Mutations in a minibinder against ATP synthase subunit delta

The surface covered by the binder is a largely helical face of ATP synthase subunit delta from Shouchella clausii, where leucines and valines are bordered by charged side chains and loops. None of the binders described here has been made or assayed, and all structures and binding effects are computed.

Target sequence: MSNKAVANRYAVALFELAEEKGQTDVFERELELVQEVFETTPQLETVLAQPGLAADKKQALLRDAFQAHLSPAVMNTINLLMERGRYSEIVGLAGEYKQLNDDKKGIAEATVFSVKALSDSEKNQIAAVFAPKAGKRELRVVNVVDSALIGGLKVRVGDRVFDGSIQGQLKRLEKQLVAGQ

Starting binder, the first working design: MSSSSDDDDDEDLDRRFRRMLRESPPNSPFRRAAERFLDAYQSSKDEEFRQFVKVLFKILFFLANYAERVRRQ

Predicted starting complex, target first:
């Protein structure tokens, strides 16, 4: 999507600057704060998108709200996106930045397909088993229930898929998860 | 011209700003932002702009509360 590509470009630039400053986690937290404000204030994007005489005033007032809570680089990026009318990319920026920082830390999202919903304990067990197999330090598990699944468990990490028929540890883990339900 | 809902919003907004101004240190970033928002709200008759400033007020309260929660953790 063009919105994702724009958000990614800004995220890459911010991440490179954050690396130079040793502030990659700080910038992530600040972007998450901005994302949360937009998500918890659903009319904000609509009122920002309204053009007219007050546009500069609106942007200046919004800067006054945020600037004490954001590093200058993050605040300047948000201002740039607002000036260009790219309000939807502001929310996407946080997600793109988080992906870059996760990559640096060796964290990946894992989609786990299972016949029944997994408990948090079961998600943690799956993450521990599959993180090293996927070449990652840590997995953040997202569970999707699929009652038609053959083999009990399917784990997707990026482009890699670990089908339930692939490994003996998967069979033991699958038996454990099913029996424990 | 004003509806009772609109009058209630103005009174609530003014009361909340005045309270926060009394409780905030002089020249703090929060106080400066709150004063600018109040001035912008009171000086405009444009209803869309006034609605935007009400949204900013909610954001300012959210950010102030967020900073306090983070500091306590």
């Amino acid at each position: 999507m063009s919105n994702k590509a724009v958000a990614n470009r800004y995220a890459v630039a911010l991440f490179e600057l954050a690396e130079e400053k040793g502030q990659t986690d700080v910038f992530e937290r600040e972007l998450e704060l901005v994302q949360e404000v937009f998500e918890t204030t659903p009319q904000l994007e609509t009122v920002l998108a309204q053009p007219g005489l007050a546009a500069d005033k609106k942007q200046a007032l919004l800067r006054d709200a945020f600037q004490a809570h954001l590093s200058p680089a993050v605040m300047n990026t948000i201002n740039l996106l607002m000036e260009r009318g790219r309000y939807s990319e502001i929310v996407g920026l946080a997600g793109e930045y988080k992906q870059l920082n996760d990559d640096k830390k060796g964290i990946a999202e894992a989609t786990v397909f299972s016949v029944k919903a997994l408990s948090d304990s079961e998600k943690n067990q799956i993450a521990a088993v599959f993180a090293p197999k996927a070449g990652k330090r840590e997995l953040r598990v997202v569970n999707v229930v699929d009652s038609a699944l053959i083999g009990g468990l399917k784990v997707r990490v990026g482009d890699r898929v670990f089908d339930g028929s692939i490994q003996g540890q998967l069979k033991r883990l699958e038996k454990q998860l099913v029996a424990g339900q | 011209m004003s509806s009772s809902s609109d009058d209630d919003d103005d009174e609530d907004l003014d009361r909340r700003f005045r309270r926060m101004l009394r409780e905030s240190p002089p020249n703090s970033p929060f106080r400066r932002a709150a004063e600018r928002f109040l001035d912008a709200y009171q000086s405009s008759k444009d209803e869309e702009f006034r609605q935007f400033v009400k949204v900013l007020f909610k954001i300012l309260f959210f950010l102030a509360n967020y900073a306090e929660r983070v500091r306590r953790q």

The 73-residue binder engages the target through its second and third helices. Helix 3 lays a row of mostly nonpolar side chains across target residues that include Leu33, Val37, Leu44 and Leu61, while helix 2 runs past the target's Asp64 and Ala65. All mutations are in the binder.

1. Against the working design, the variant with F37S, E48W, F62Y and L63V loses heavily on predicted affinity. It cannot be placed reliably on the target, so only the old contacts offer clues. Binder Phe37 covers target Leu61 and Ala65, and binder Leu63 meets target Leu33, Ala65, Phe66 and His69. Shrinking both may strip away nonpolar surface, although the hydroxyl added at position 62 or the bulky tryptophan at 48 could also contribute.

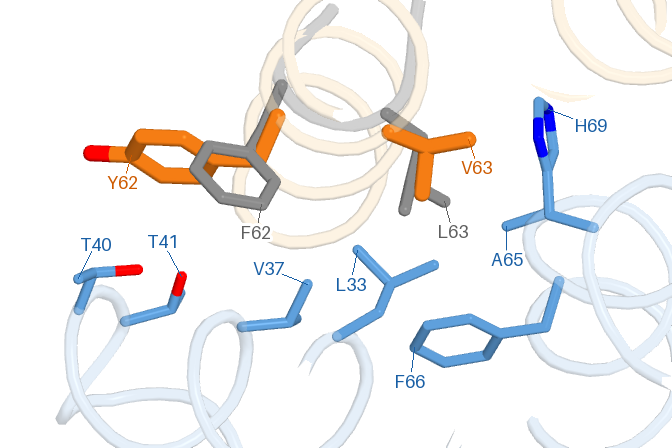
L63V and F62Y near target Leu33, Val37, Phe66 and His69, with old side chains in gray, new ones in orange and target residues in blue. In every panel, a dashed line is a polar contact in that particular model; only those that persist from model to model count as bonds in the text.

2. The binder with A33F and A67K should bind much less avidly than the working design. Its position on the target is uncertain. Binder Ala33 lies against target Asp64, where a phenyl ring may not fit, and Ala67 only grazes target His69. The effects of the ring and the new charge cannot be separated.

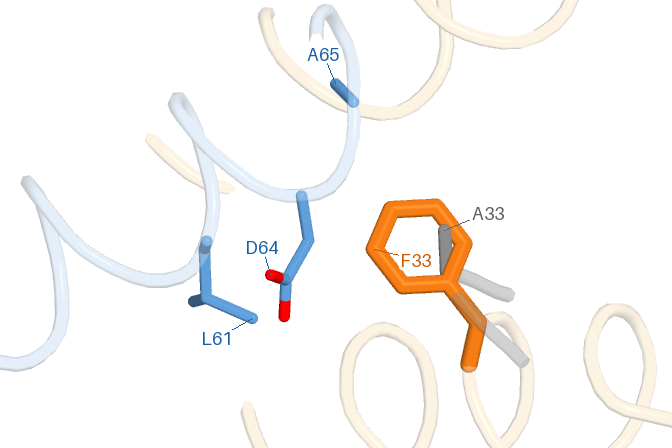
A33F beside target Leu61, Asp64 and Ala65.

3. The model suggests that A33G alone leaves affinity lower than before. No dependable complex emerges. Glycine removes the methyl group resting against target Asp64 and tends to loosen helices, either of which might matter in this sequence.

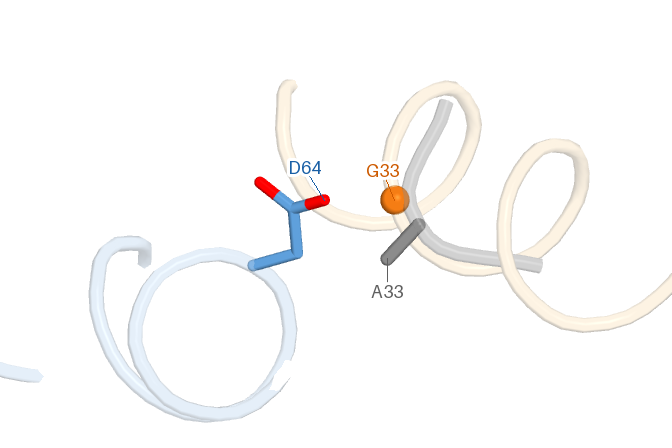
A33G beside target Asp64.

4. The variant with F37L, E48Q, L63E and A67I loses by a wide margin on predicted affinity. Its binding mode is unresolved. The likeliest liability is Glu63, which puts a carboxylate where leucine meets target Leu33 and Phe66, but the other mutations, including the lost ring at position 37, may share the cost.

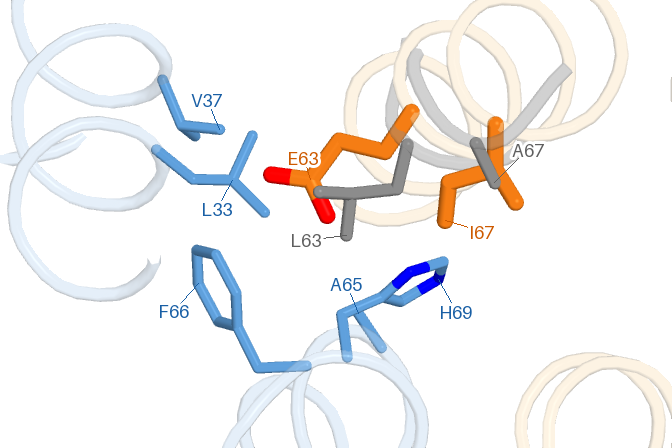
L63E and A67I, laid onto the earlier design's pose, near target Leu33, Ala65, Phe66 and His69.

5. The binder with L60M is expected to bind less avidly than the working design. Leu60, in helix 3, merely brushes target Ala65, and the methionine variant has no trustworthy placement. So marginal a contact does not explain the loss.

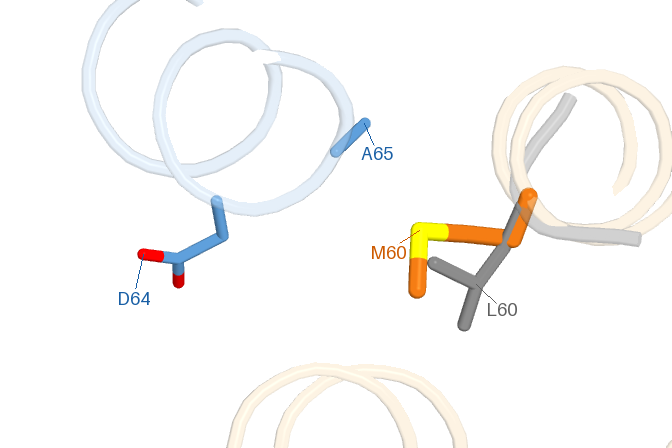
L60M near target Asp64 and Ala65.

6. The model suggests that D9E, A33G, F37I and N65D together raise affinity, and this variant becomes the working design. Binder Ile37 meets target Asp64 and Ala65, where phenylalanine met Leu61 and Ala65, while Gly33 scarcely reaches Asp64. Positions 9 and 65 make no lasting target contact. Elsewhere, binder Phe30 gains target His69, Phe49 and Phe52 gain target Leu53, and Leu56 loses target Leu62. Smaller side chains on helix 2 may let the binder settle differently. No single mutation can be credited, but the earlier cost of A33G is evidently offset or absent here.

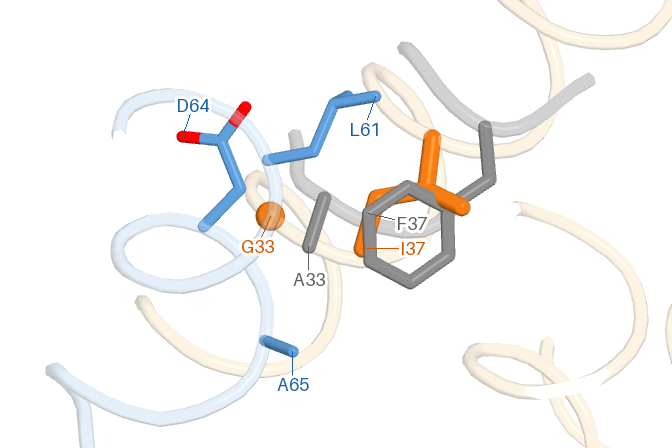
F37I and A33G beside target Leu61, Asp64 and Ala65.

7. Against this working design, the variant with P29M, R36L, Q51I and F52W loses badly on predicted affinity. The complex is poorly defined. Leucine cannot keep the salt bridge from binder Arg36 to target Asp64, and tryptophan may overfill the space that binder Phe52 occupies among target Val47, Leu48, Leu53, Lys58 and Leu61. Positions 29 and 51 have only light contacts to lose.

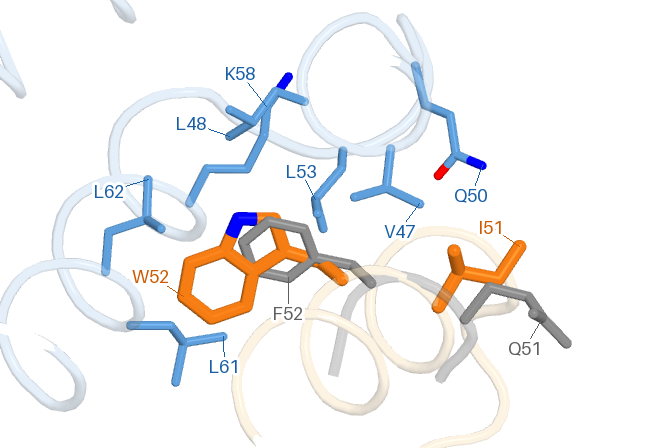
F52W and Q51I, laid onto the earlier design's pose, near target Val47, Leu48, Leu53 and Leu61.

8. The binder with M20T should bind less avidly than the working design. Neither residue at this helix 1 position keeps contact with the target, although binder Ile59 loses target Thr41. The contacts explain little; threonine, a poorer helix former, might disturb the binder's own fold.

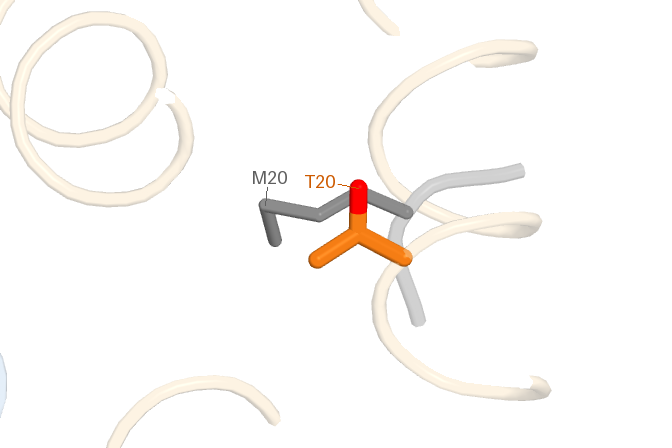
M20T, with no target residue close enough to be drawn.

9. The model suggests that F30L, E48Q, F49M and Y66F leave affinity far lower than before. Binder Leu30 only skims target Ala68 and His69, whereas phenylalanine rests firmly against the histidine. Gln48 meets target Leu53 in place of Gln50, while Met49 and Phe66 keep their predecessors' partners. Binder Ala40 gains target Leu61, and Ile59 loses target Thr41. The weakened contact at position 30 is a plausible cause, though it is not isolated.

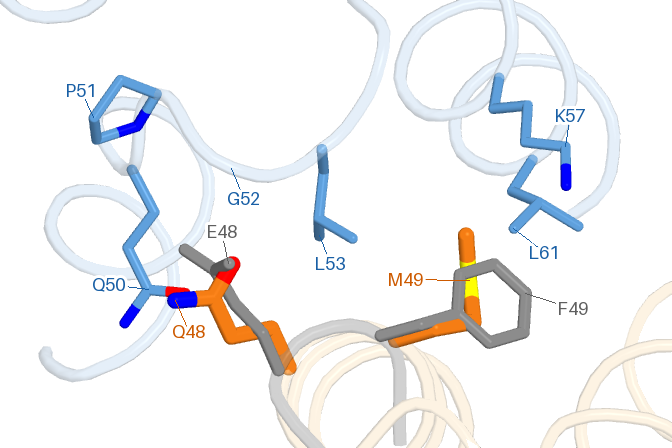
F49M and E48Q near target Gln50, Leu53, Lys57 and Leu61.

10. The F30K variant loses sharply on predicted affinity. It finds no convincing position on the target. A flexible, charged chain replaces the ring lying against target His69. Together with the preceding variant, this single mutation suggests that a flat aromatic face suits the position.

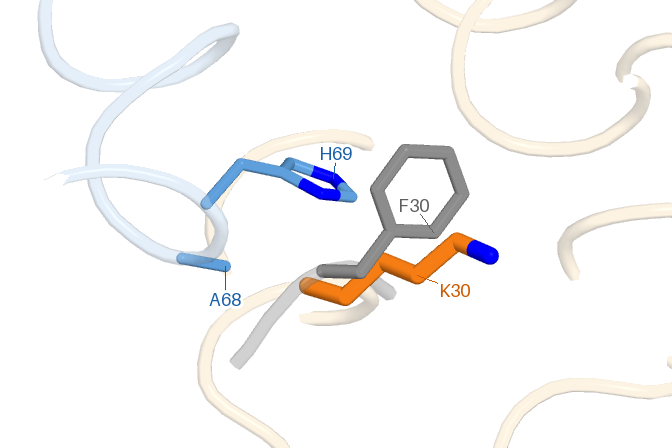
F30K beside target Ala68 and His69.

11. The binder with G33A, E48A, V55A and L56I should bind far less avidly than the working design. Binder Ala55 keeps target Leu44 but loses Val47, and Ala48 hardly reaches target Gln50. Ile56 adds target Leu62, and Ile37 adds Leu61. Ala33 regains target Asp64, yet binder Arg36 and Ile37 lose their close fit against that residue, and Phe30 loses His69. The restored methyl may displace helix 2 in this background, while the smaller residue at 55 may leave a gap.

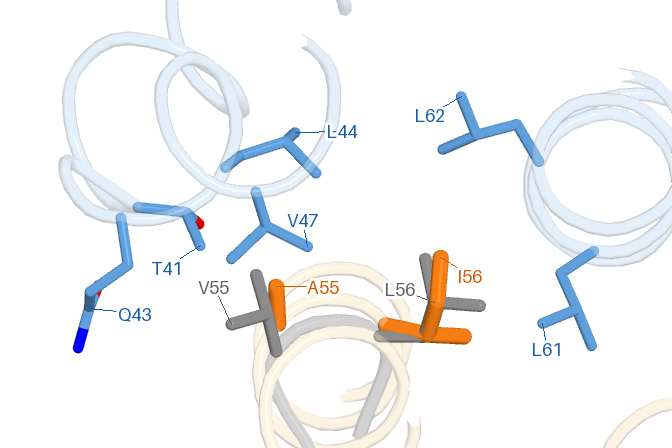
V55A and L56I near target Leu44, Val47, Leu61 and Leu62.

12. The model suggests that L60M now leaves affinity higher than before, and the mutation is carried forward. Leucine and methionine both rest against target Ala65, and binder Ile59 loses target Thr41, so the contacts do not account for the gain. The reversal from variant 5 must reflect the mutations adopted in variant 6. Position 60 now engages Ala65 more fully, and flexible methionine may suit that fit.

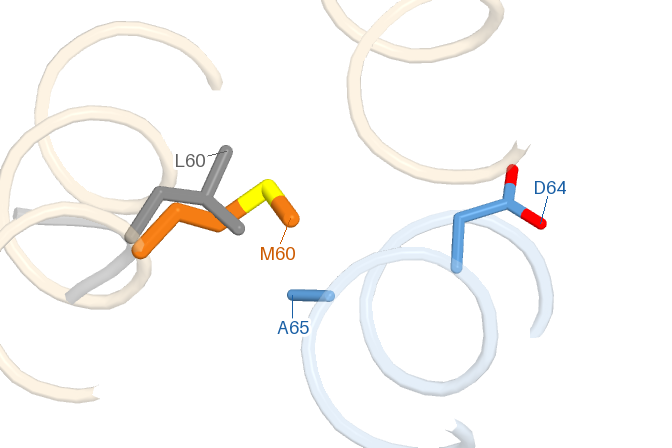
L60M near target Asp64 and Ala65.

13. Against the working design, the variant with M20T, E48L, F52L and A64Q loses heavily on predicted affinity. No reliable arrangement is found. Leucine may underfill the site of binder Phe52 among target Val47, Leu53, Lys58 and Leu61, but M20T is already unfavorable alone. Binder Glu48 lies against target Gln50, and Ala64 has no regular target partner.

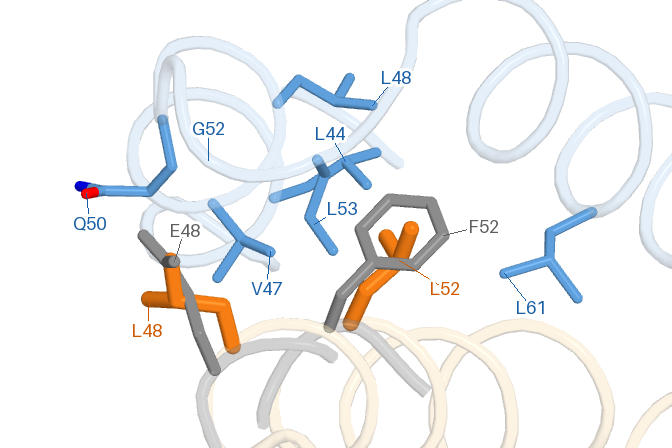
F52L and E48L near target Val47, Gln50, Leu53 and Leu61.

14. The binder with A40T and L56F is expected to bind much less avidly than the working design. Its placement is doubtful. Binder Ala40 and Leu56 both touch target Leu61, from helices 2 and 3 respectively, so enlarging them together probably crowds that leucine.

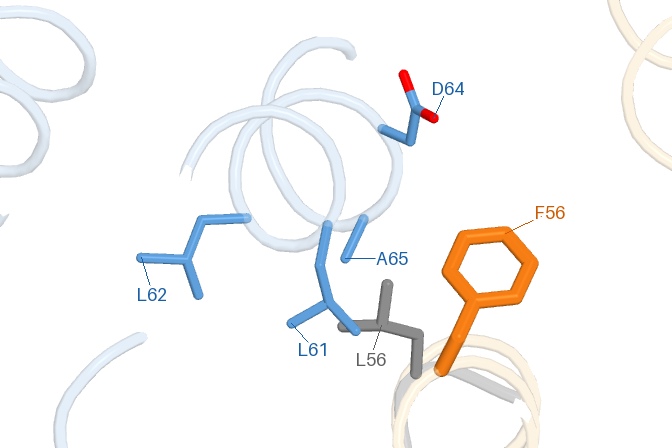
L56F near target Leu61, Leu62, Asp64 and Ala65.

15. The model suggests that E48L with F49L raises affinity, and both are retained. Binder Leu48 lies against target Gly52, whereas glutamate met Gln50. Leu49 keeps target Leu53 and exchanges Leu61 for Lys57, and binder Ile59 regains target Thr41. Two leucines may suit this loop by covering the exposed glycine and neighboring nonpolar atoms without burying a charge. Since E48L also occurs in variant 13, its individual value remains uncertain.

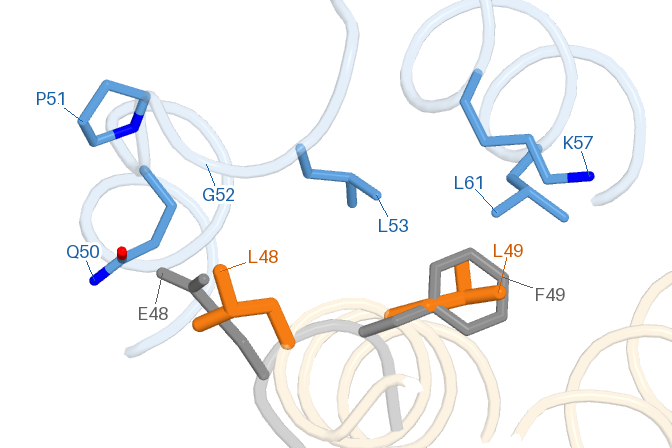
F49L and E48L near target Gln50, Gly52, Leu53 and Lys57.

The best design overall is variant 15, which carries D9E, A33G, F37I, E48L, F49L, L60M and N65D. Its modelled interface is well defined, and its predicted affinity is far above that of the starting binder.

Final sequence: MSSSSDDDEDEDLDRRFRRMLRESPPNSPFRRGAERILDAYQSSKDELLRQFVKVLFKIMFFLADYAERVRRQ

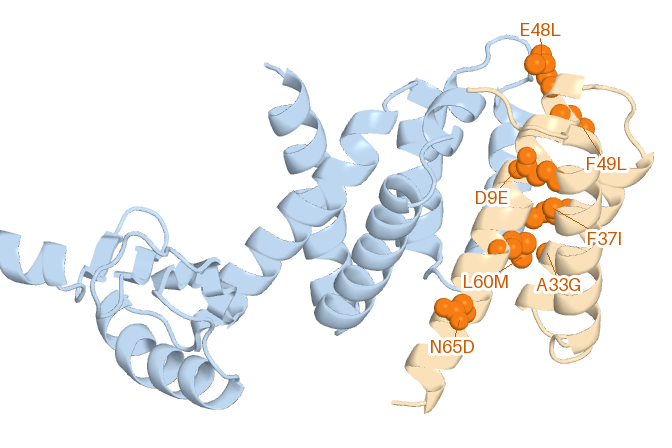
The final complex, with the target in pale blue, the binder in pale orange and side chains that differ from the start as orange spheres.

For this target, the predictions favor a closely fitted nonpolar stripe on binder helix 3. Phe52 sits among target Val47, Leu48, Leu53 and Leu61, supported by the medium aliphatic side chains of Val55, Leu56 and Ile59. Binder Phe62, Leu63 and Tyr66 surround target Leu33, and leucines at 48 and 49 cover the loop at target Gly52 and Leu53. On helix 2, the favored arrangement has an aromatic ring at 30 against target His69, Arg36 paired with target Asp64, and glycine at 33 together with isoleucine at 37. Methionine at 60 is favored only in the sequence carrying the mutations of variant 6.

The predictions most directly disfavor lysine at binder position 30 and threonine at 20. Evidence from combined mutations also argues, less securely, against a charge at 63, resizing Phe52, shrinking Val55, removing the salt bridge, or adding bulk at 33, 40 and 56. The preferences at 33 and 60 depend on the surrounding sequence and should be reassessed whenever it changes.